Changing an antibody Fv against a Burkholderia peptidyl-prolyl isomerase

The target is peptidyl-prolyl cis-trans isomerase from Burkholderia multivorans.

Target sequence: MSVITTASGLKYEDLTEGTGAEAQAGQTVSVHYTGWLTDGQKFDSSKDRNDPFAFVLGGGMVIKGWDEGVQGMKVGGVRRLTIPPQLGYGVRGAGGVIPPNATLVFEVELLAV

Starting design, with heavy (HC) and light (LC) chains each numbered sequentially: VH: EVQLLESGGGLVQPGGSLRLSCAASGFTSDFFAMSWVRQAPGKGLEWVSAINGRGGSTYYADSVKGRFTISRDNSKNTLYLQMNSLRAEDTAVYYCAKERFLEIYWGQGTLVTVSS VL: DIQMTQSPSSLSASVGDRVTITCRASQSIDDYLNWYQQKPGKAPKLLIYAASNLQSGVPSRFSGSGSGTDFTLTISSLQPEDFATYYCQQSFSFVPWTFGQGTKVEIK

This is the structural model for those sequences.
């Protein structure tokens, strides 16, 4: 699958295409995810907690790269997101774990819409 | 829902010690930082201390360095503040705060009074 | 540390008034600015994050604007439940977070 770069600078690549319902803004979606820094260091995974994460897509509850990058996924799909700092945690970083100006890599599996 | 509940406040004499606890409940990612913020009677909010989500790095305001120790026990989902060598100016309501994505959640506070 | 200066320290207003509160940072903090409402005996309540984003459940009469060093909280039509103290807070440097000294909004 080809890597797509959107106008915002978000990069995404569908690793597995889903066959189910399509995620649209305004819906509550459920995902599994794993996040890394660009050096390969994993900083979080919902699979490590065995607890899918649910959020309102496009609602501003998550980083901008997720609100953009999860839209259009279909249930059962896995998408890799490469999120530049301005769509992630920016110059601030997060939790003392994500450094300032970090590019983030996520693999997101859409479980339900 | 994330809920934060502080406990351990009370009346103590100058030079004394107290240990505050903050129990977090509900689903949260454990990589987000937790912090203590205090508010003296009739005054504004003052950051006291923070600890990163993995518990590896701790940070303190100059006014409490060497006297206060922040820690967390992720198996109990609990944040602690050990306060030693307490002074009258440490009298305040102490709030636990936790980031979650772009939001910050606050507990209801626990009062610490340092008075002879 | 990044110093946060609020203006005014207090104000008196009537129900229905438009209220503006300003906050100035001692250096650029981009849009890493939060606004809180606090009522006596209660914890601070987040109103606005990242300078202009309205927290879920907060009435639309609240709005925030600004970036860099100068920020404004606006209440377009003051309601009885809005009489409280308001704080700005920078989250650009989380070590430490710093807060404005507060603005008390009182009934006229």
């Amino acid at each position: 699958m080809s890597v797509i770069t959107t106008a915002s600078g978000l990069k995404y690549e569908d690793l597995t295409e889903g066959t189910g319902a399509e995620a649209q803004a305004g819906q509550t979606v459920s995902v599994h995810y794993t996040g890394w820094l660009t050096d390969g260091q994993k900083f979080d995974s919902s699979k490590d907690r065995n607890d899918p994460f649910a959020f309102v897509l496009g609602g501003g509850m998550v980083i901008k790269g997720w609100d953009e990058g999860v839209q259009g996924m279909k249930v059962g799909g896995v998408r890799r997101l490469t999120i530049p700092p301005q769509l992630g945690y920016g110059v601030r970083g997060a939790g003392g774990v994500i450094p300032p100006n970090a590019t983030l890599v996520f693999e997101v599996e859409l479980l339900a819409v | 829902e994330v809920q934060l509940l502080e406990s351990g406040g009370g009346l103590v004499q100058p030079g004394g010690s107290l240990r505050l606890s903050c129990a977090a409940s509900g689903f949260t990612s454990d990589f987000f930082a937790m912090s203590w913020v205090r508010q003296a009677p009739g005054k504004g909010l003052e950051w006291v201390s923070a600890i990163n989500g993995r518990g590896g790095s701790t940070y303190y305001a100059d006014s409490v360095k060497g006297r206060f120790t922040i820690s967390r026990d992720n198996s109990k989902n609990t944040l602690y503040l050990q306060m030693n060598s307490l002074r009258a100016e440490d009298t305040a309501v102490y709030y636990c705060a936790k980031e979650r994505f772009l939001e910050i959640y606050w507990g209801q506070g626990t009062l610490v009074t340092v008075s002879s | 540390d990044i110093q946060m200066t609020q203006s005014p320290s207090s104000l008196s207003a009537s129900v229905g008034d438009r209220v503006t509160i300003t906050c100035r940072a001692s250096q650029s903090i981009d849009d890493y600015l939060n606004w809180y409402q606090q009522k006596p005996g209660k914890a601070p309540k987040l109103l606005i994050y990242a300078a202009s984003n309205l927290q879920s459940g907060v009435p639309s009469r609240f709005s925030g604007s600004g970036s860099g060093t100068d920020f404004t909280l606006t209440i377009s039509s003051l309601q009885p439940e809005d009489f409280a103290t308001y704080y700005c807070q920078q989250s650009f440097s989380f070590v430490p977070w710093t807060f404005g000294q507060g603005t008390k909004v009182e009934i006229k």

Every structure and binding outcome here is a prediction from a modeled interface, not a measurement.

Step 1 makes HC F27E, T28D, F31H and F101Y. HC F27 rests on target D51, HC T28 grazes R49, HC F31 lies against D44, A94, V97 and I98, and HC F101 against F53 and V62. The changes leave the predicted hold far looser than in the starting design, which remains the working design. No reliable pose emerges. New acids near target D51 may be repelled.

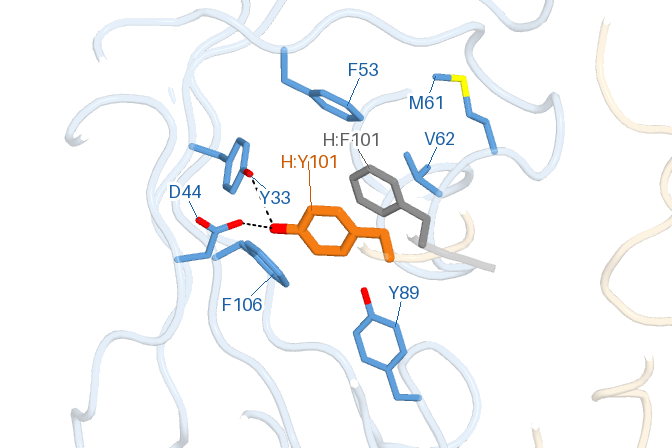
HC F101Y near target F53, V62 and F106, with the old side chain gray, the new one orange and target residues blue. These views use one predicted model apiece and draw its polar contacts as dashes; the discussion ignores those that don't recur across predictions.

Step 2 combines HC S29L, F31D and F32Y with LC Y32F. HC S29 and F32 brush target R49 and Y89 respectively, HC F31 covers D44 and V97, and LC Y32 hydrogen-bonds to the Y89 backbone and leans on R92. The predicted verdict is a severely impaired binder. Its placement is uncertain, but an aspartate beside target D44 plausibly brings like charges together.

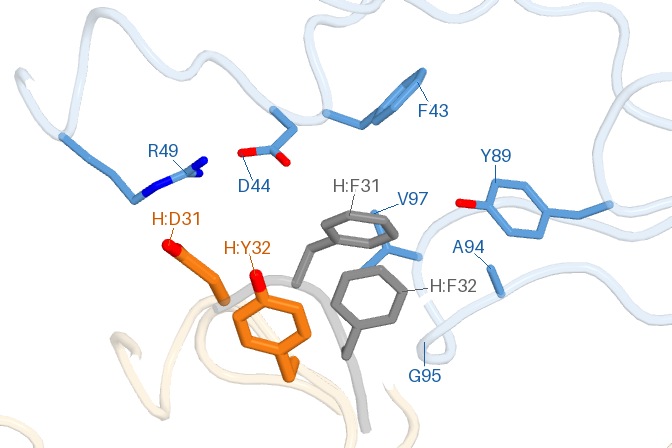
HC F31D and F32Y, overlaid on the earlier pose, near target D44, Y89 and V97.

Step 3 tries HC F32L and F101L with LC D30G and Y32D. The three aromatics meet target Y89, F53, V62 and R92, while LC D30 skims V91. The complex is likely far looser than with the working design. The model cannot settle on a pose, perhaps because so much aromatic surface disappears at once.

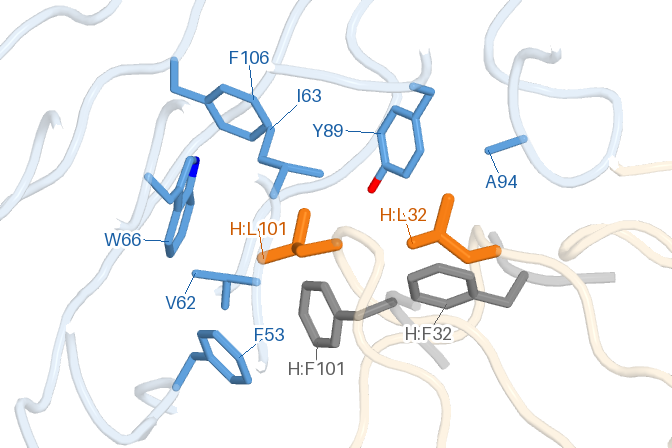
HC F101L and F32L near target F53, V62 and Y89.

Step 4 introduces HC F31V, A33V, F101W and L102R. HC F31 covers target D44, A94, V97 and I98, and HC A33 grazes G95. In CDR-H3, HC F101 contacts F53 and V62, and HC L102 brushes G60 to V62. On this prediction, binding would be stronger, and the variant becomes the working design.

HC W101 now reaches target Y33, W66 and F106 as well as F53 and V62, suggesting that the larger indole better fills an aromatic pocket. HC R102 lies along M61 and V62, with a backbone-to-backbone hydrogen bond to M61. HC V31 meets F43, D44 and V97, and HC V33 rests on G95. LC F92 gains a backbone hydrogen bond to R92, while LC Y32 and Y49 lose their bonds to the Y89 and G60 backbones, and LC F94 leaves G96. No single change can claim the gain.

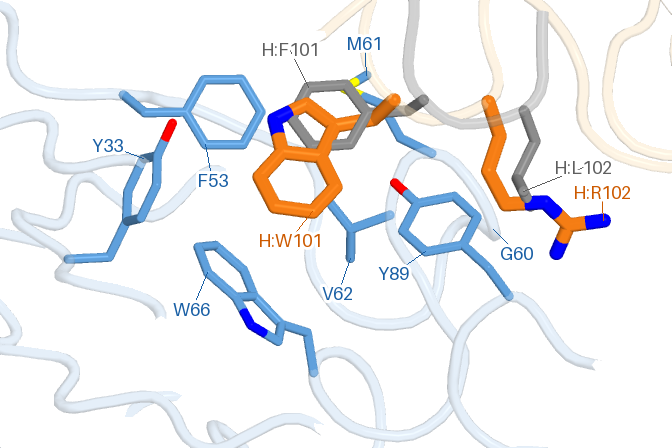
HC F101W and L102R near target Y33, F53, M61, V62 and W66.

Step 5 makes HC F32Y and R54I with LC D30N and S91A. HC R54 hydrogen-bonds to the target F43 backbone and touches V97, and the LC S91 backbone bonds to R92. HC F32 grazes Y89, and LC D30 has no stable partner. The predicted hold becomes much looser, with no dependable pose. Isoleucine cannot supply arginine's side-chain hydrogen bond, which may contribute.

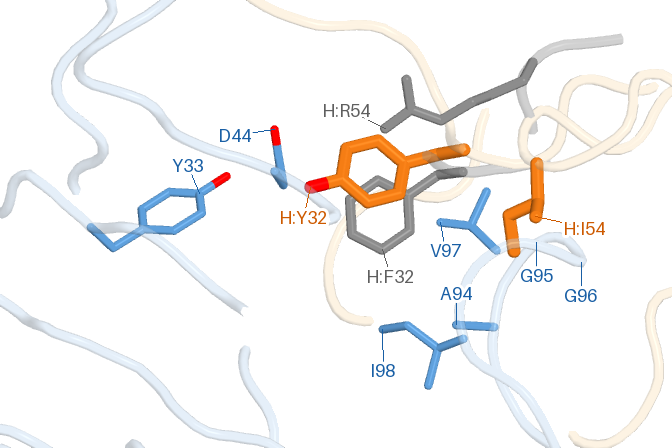
HC R54I and F32Y, overlaid on the earlier pose, near target D44, G95 and V97.

Step 6 pairs HC F27W with LC D30R. HC F27 now only skims target D51, and LC D30 makes no lasting contact. The verdict is a greatly impaired binder in the model, with no clear placement. Such sparse contacts do not explain the loss.

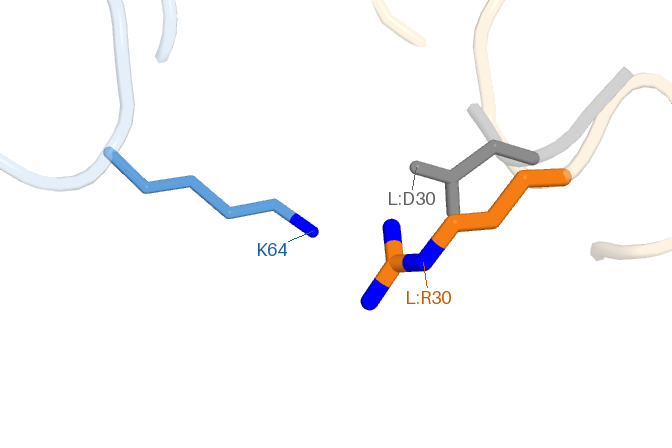
LC D30R, overlaid on the earlier pose, near target K64.

Step 7 combines HC N52K and E99D with LC D31T and Y32W. HC E99 forms a salt bridge with target R92, against which LC Y32 also lies. HC N52 brushes G95 and G96, and LC D31 has no regular partner. The complex is likely much looser, and its pose is unresolved. Aspartate keeps the charge but may be too short to reach R92, and lysine may crowd the glycine loop.

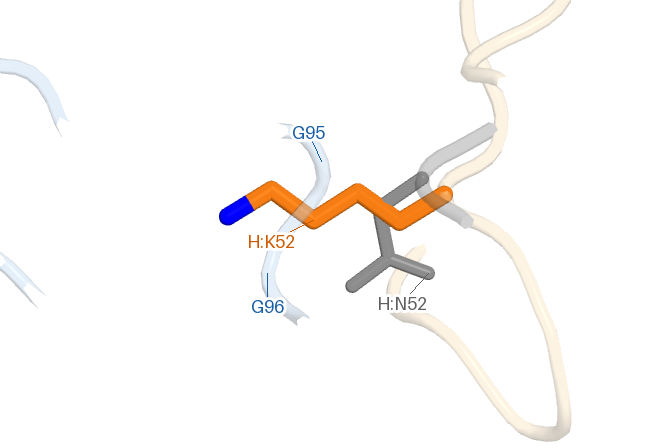
HC N52K, overlaid on the earlier pose, near target G95 and G96.

Step 8 tries HC R54L, W101I and E103P with LC F92L. HC R54 bonds to the target F43 backbone, HC W101 occupies the aromatic pocket, HC E103 rests on M61, and the LC F92 backbone bonds to R92. On this prediction, binding would be far weaker. No convincing pose remains. Isoleucine probably underfills the pocket, and proline may distort CDR-H3.

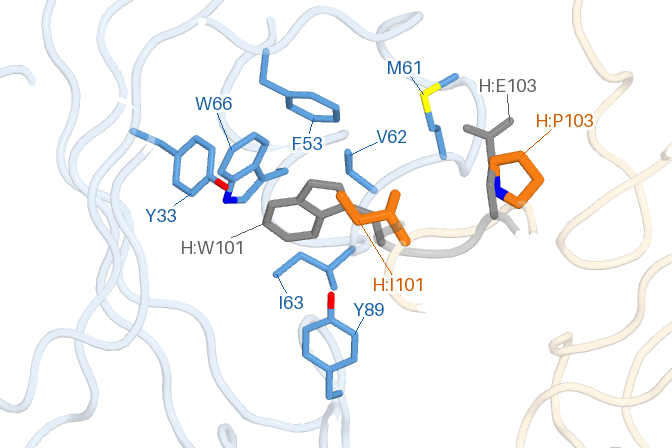
HC W101I and E103P, overlaid on the earlier pose, near target F53, M61 and W66.

Step 9 makes HC R54Y and R102T, replacing arginines that hydrogen-bond to the backbones of target F43 and M61 respectively. This leaves the predicted hold far looser, without a trustworthy pose. Threonine could still make the backbone bond, so the cost may lie in lost packing along M61 and V62, or in tyrosine failing to reproduce the F43 bond.

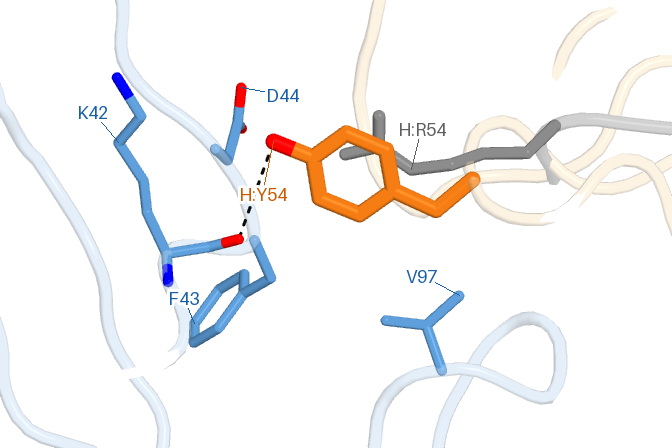
HC R54Y near target F43, D44 and V97.

Step 10 introduces HC F27H and N52S with LC D31Y and N53R. HC F27 grazes target D51, HC N52 grazes G95 and G96, and LC N53 grazes G59 and G60, while LC D31 has no persistent contact. The computed verdict is a badly impaired binder. It has no secure pose, and these marginal contacts offer no clear reason.

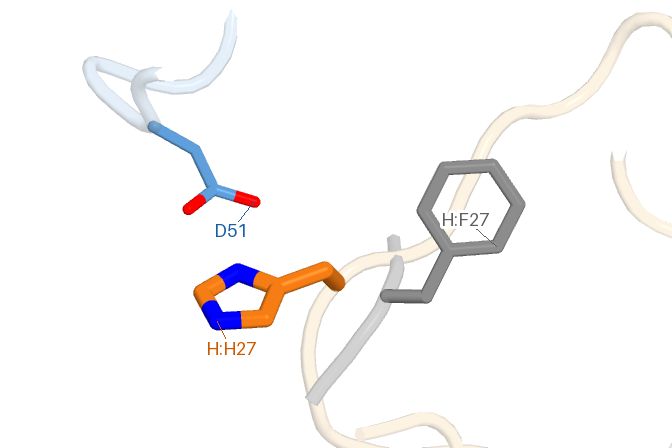
HC F27H near target D51.

Step 11 combines HC F27W, T28N and E99G with LC A50I. HC T28 hydrogen-bonds to target R49 and D51, and HC E99 pairs with R92. HC F27 skims D51, and LC A50 has no consistent partner. The complex is likely far looser, with its arrangement undetermined. Glycine cannot form the salt bridge, and asparagine may not preserve threonine's bonding geometry.

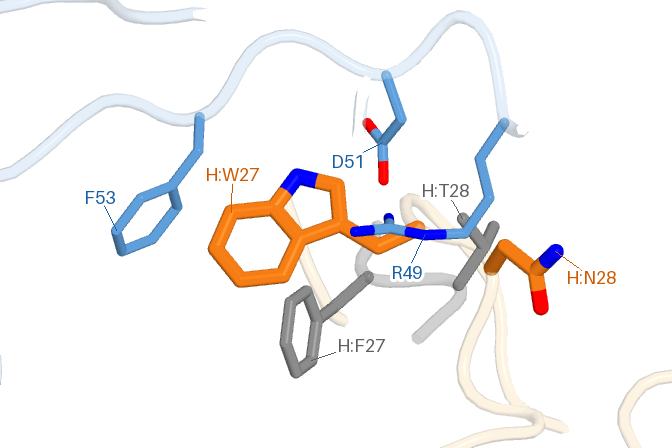
HC T28N and F27W, overlaid on the earlier pose, near target R49 and D51.

Step 12 tries HC F32M and N52Q with LC Y32Q and Y49T. The HC residues lightly touch target Y89, G95 and G96, and LC Y32 lies against R92. LC Y49, in the framework, bonds to the G59 backbone and covers G60 and M61. On this prediction, binding would be much weaker. No firm pose is found, possibly because flat rings suit the arginine and exposed glycine backbone better than these replacements do.

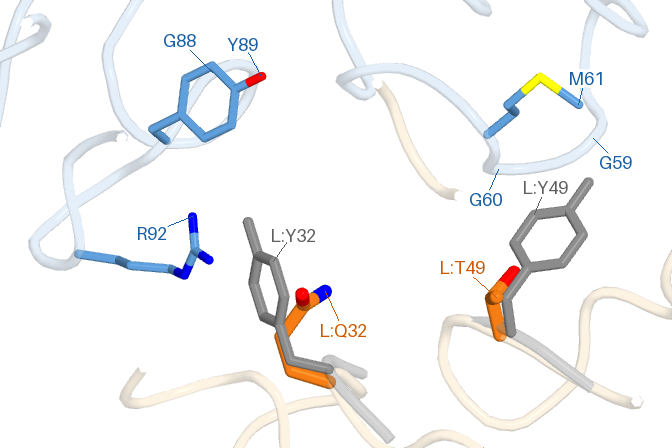
LC Y49T and Y32Q, overlaid on the earlier pose, near target G59, G60, M61 and R92.

Step 13 makes HC S29R, E99Y and R102Q with LC Y49R. HC S29 hydrogen-bonds to target D44, HC E99 pairs with R92, and HC R102 and LC Y49 line the stretch from G59 to V62. The modeled hold is far looser, and the binder finds no definite position. Losing the salt bridge while disturbing that stretch is a plausible cause.

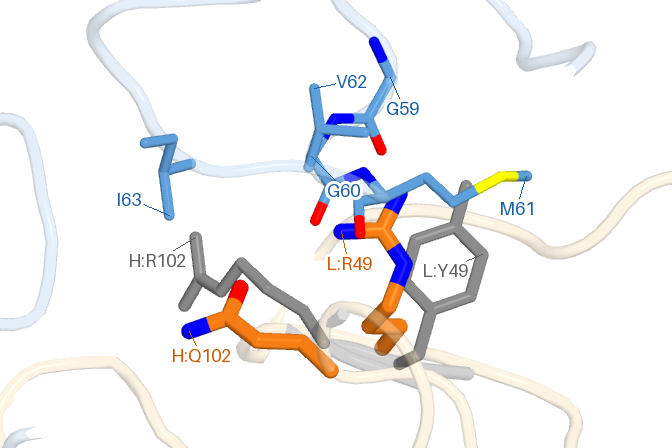
HC R102Q and LC Y49R, overlaid on the earlier pose, near target G59, M61 and V62.

Step 14 pairs HC N52T with LC S91D. HC N52 brushes target G95 and G96, and LC S91 bonds to R92 through its backbone. The predicted verdict is an improved binder, and both changes enter the working design. HC T52 only grazes G95, and LC D91 keeps the backbone bond, so the contacts do not explain the gain. Extra negative charge near R92 may help, although no new salt bridge appears here.

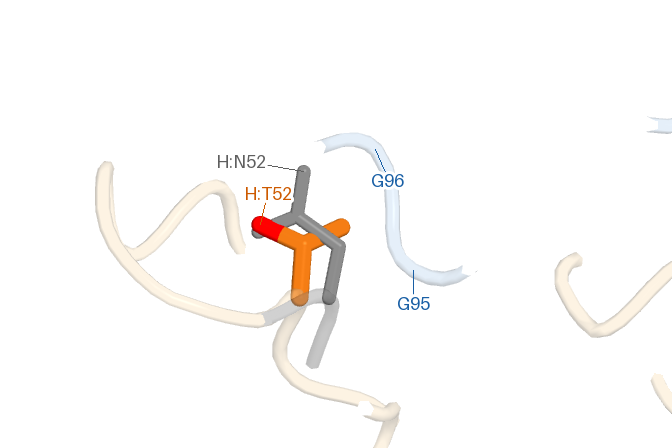
HC N52T near target G95 and G96.

Step 15 introduces HC R54M, W101M and R102I with LC F92Y. The HC arginines bond to the target F43 and M61 backbones, and HC W101 fills the pocket, where it now also touches I63. LC F92 lies on V91 and R92, bonding to the latter through its backbone. The complex is likely much looser, with no credible pose. Flexible methionine probably replaces neither the broad indole nor the arginine's hydrogen bond.

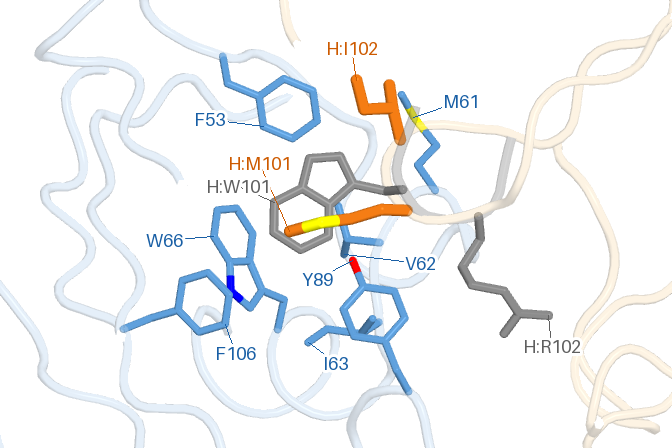
HC W101M and R102I near target F53, M61, V62 and W66.

Step 16 combines HC F32Y with LC Y32W, N53Y and F94P. HC F32 skims target Y89 and G95, LC Y32 leans on R92, LC N53 brushes G59 and G60, and LC F94 has no stable contact. On this prediction, binding would be stronger, and all four changes carry forward.

The added hydroxyl lets HC Y32 hydrogen-bond to target Y89. LC W32 spans Y89 and R92, LC Y53 covers G59 and G60, and LC P94 meets R92. LC D91 now forms a salt bridge with R92 too. Fuller enclosure of that arginine may contribute. HC F32Y and LC Y32W both appeared in variants predicted to be far weaker, so a poor combination does not condemn each of its members.

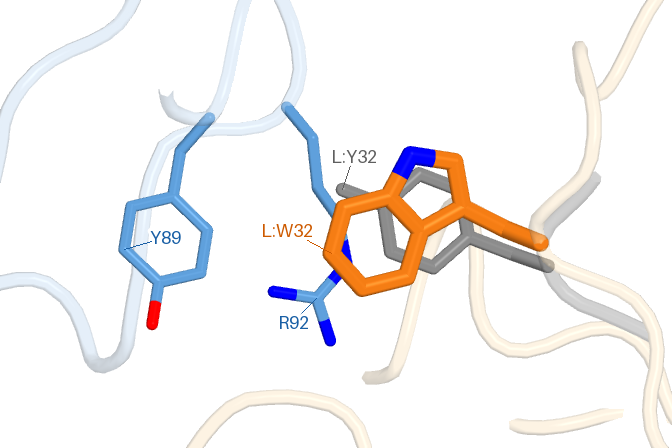
LC Y32W near target Y89 and R92.

Step 17 makes HC G53S and S57N. HC G53 shares a backbone-to-backbone hydrogen bond with target G95, while HC S57 has no lasting contact. The changes leave the predicted hold looser, and the working design stands. HC S53 keeps the bond and adds contact with G95 and V97, while HC N57 finds no partner. The added contact does not explain the decline, though serine may strain a turn suited to glycine.

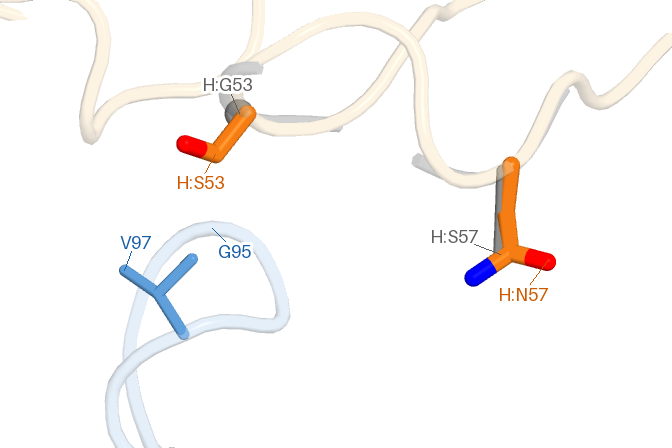
HC G53S and S57N near target G95 and V97.

Step 18 pairs HC D30G with LC V95Y, at positions with no regular target contact. The predicted verdict is a severely impaired binder. HC G30 still has no partner and LC Y95 merely grazes target G95, but HC T28 loses its hydrogen bonds to D51, and HC S29 its bond to D44. Glycine may loosen CDR-H1, or tyrosine may shift the binder.

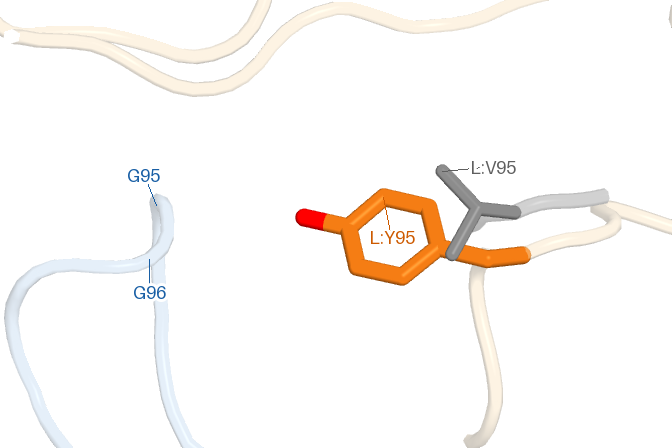
LC V95Y near target G95 and G96.

The best design carries the changes from steps 4, 14 and 16. Its interface is modeled with confidence, and its predicted binding is far better than at the start.

Final sequence: VH: EVQLLESGGGLVQPGGSLRLSCAASGFTSDVYVMSWVRQAPGKGLEWVSAITGRGGSTYYADSVKGRFTISRDNSKNTLYLQMNSLRAEDTAVYYCAKERWREIYWGQGTLVTVSS VL: DIQMTQSPSSLSASVGDRVTITCRASQSIDDWLNWYQQKPGKAPKLLIYAASYLQSGVPSRFSGSGSGTDFTLTISSLQPEDFATYYCQQDFSPVPWTFGQGTKVEIK

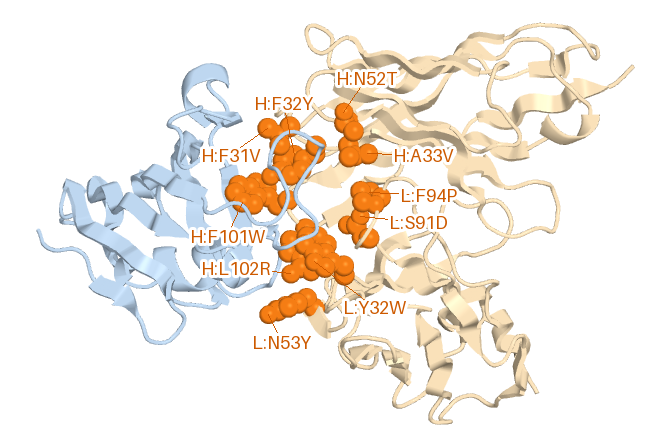
The final complex, with the target pale blue, the binder pale orange and side chains that differ from the start as orange spheres.

The predictions favor a large aromatic, HC W101, in the target pocket of Y33, F53, V62, I63, W66 and F106. Around target R92 they favor acids at HC 99 and LC 91, with packing from LC W32 and P94. Tyrosines at LC 49 and 53 suit the G59 to M61 loop, with HC R102 along M61 and V62. Hydrogen bonds complete the interface: HC T28 to target R49 and D51, HC S29 to D44, HC Y32 to Y89, HC G53 to G95, and HC R54 to the F43 backbone.

The predictions discourage smaller side chains at HC 101, replacing HC E99, R54 or R102, new acids facing target D44 or D51, and treating residues without contacts as free to change. Every step alters several residues, so these preferences are inferred from combinations.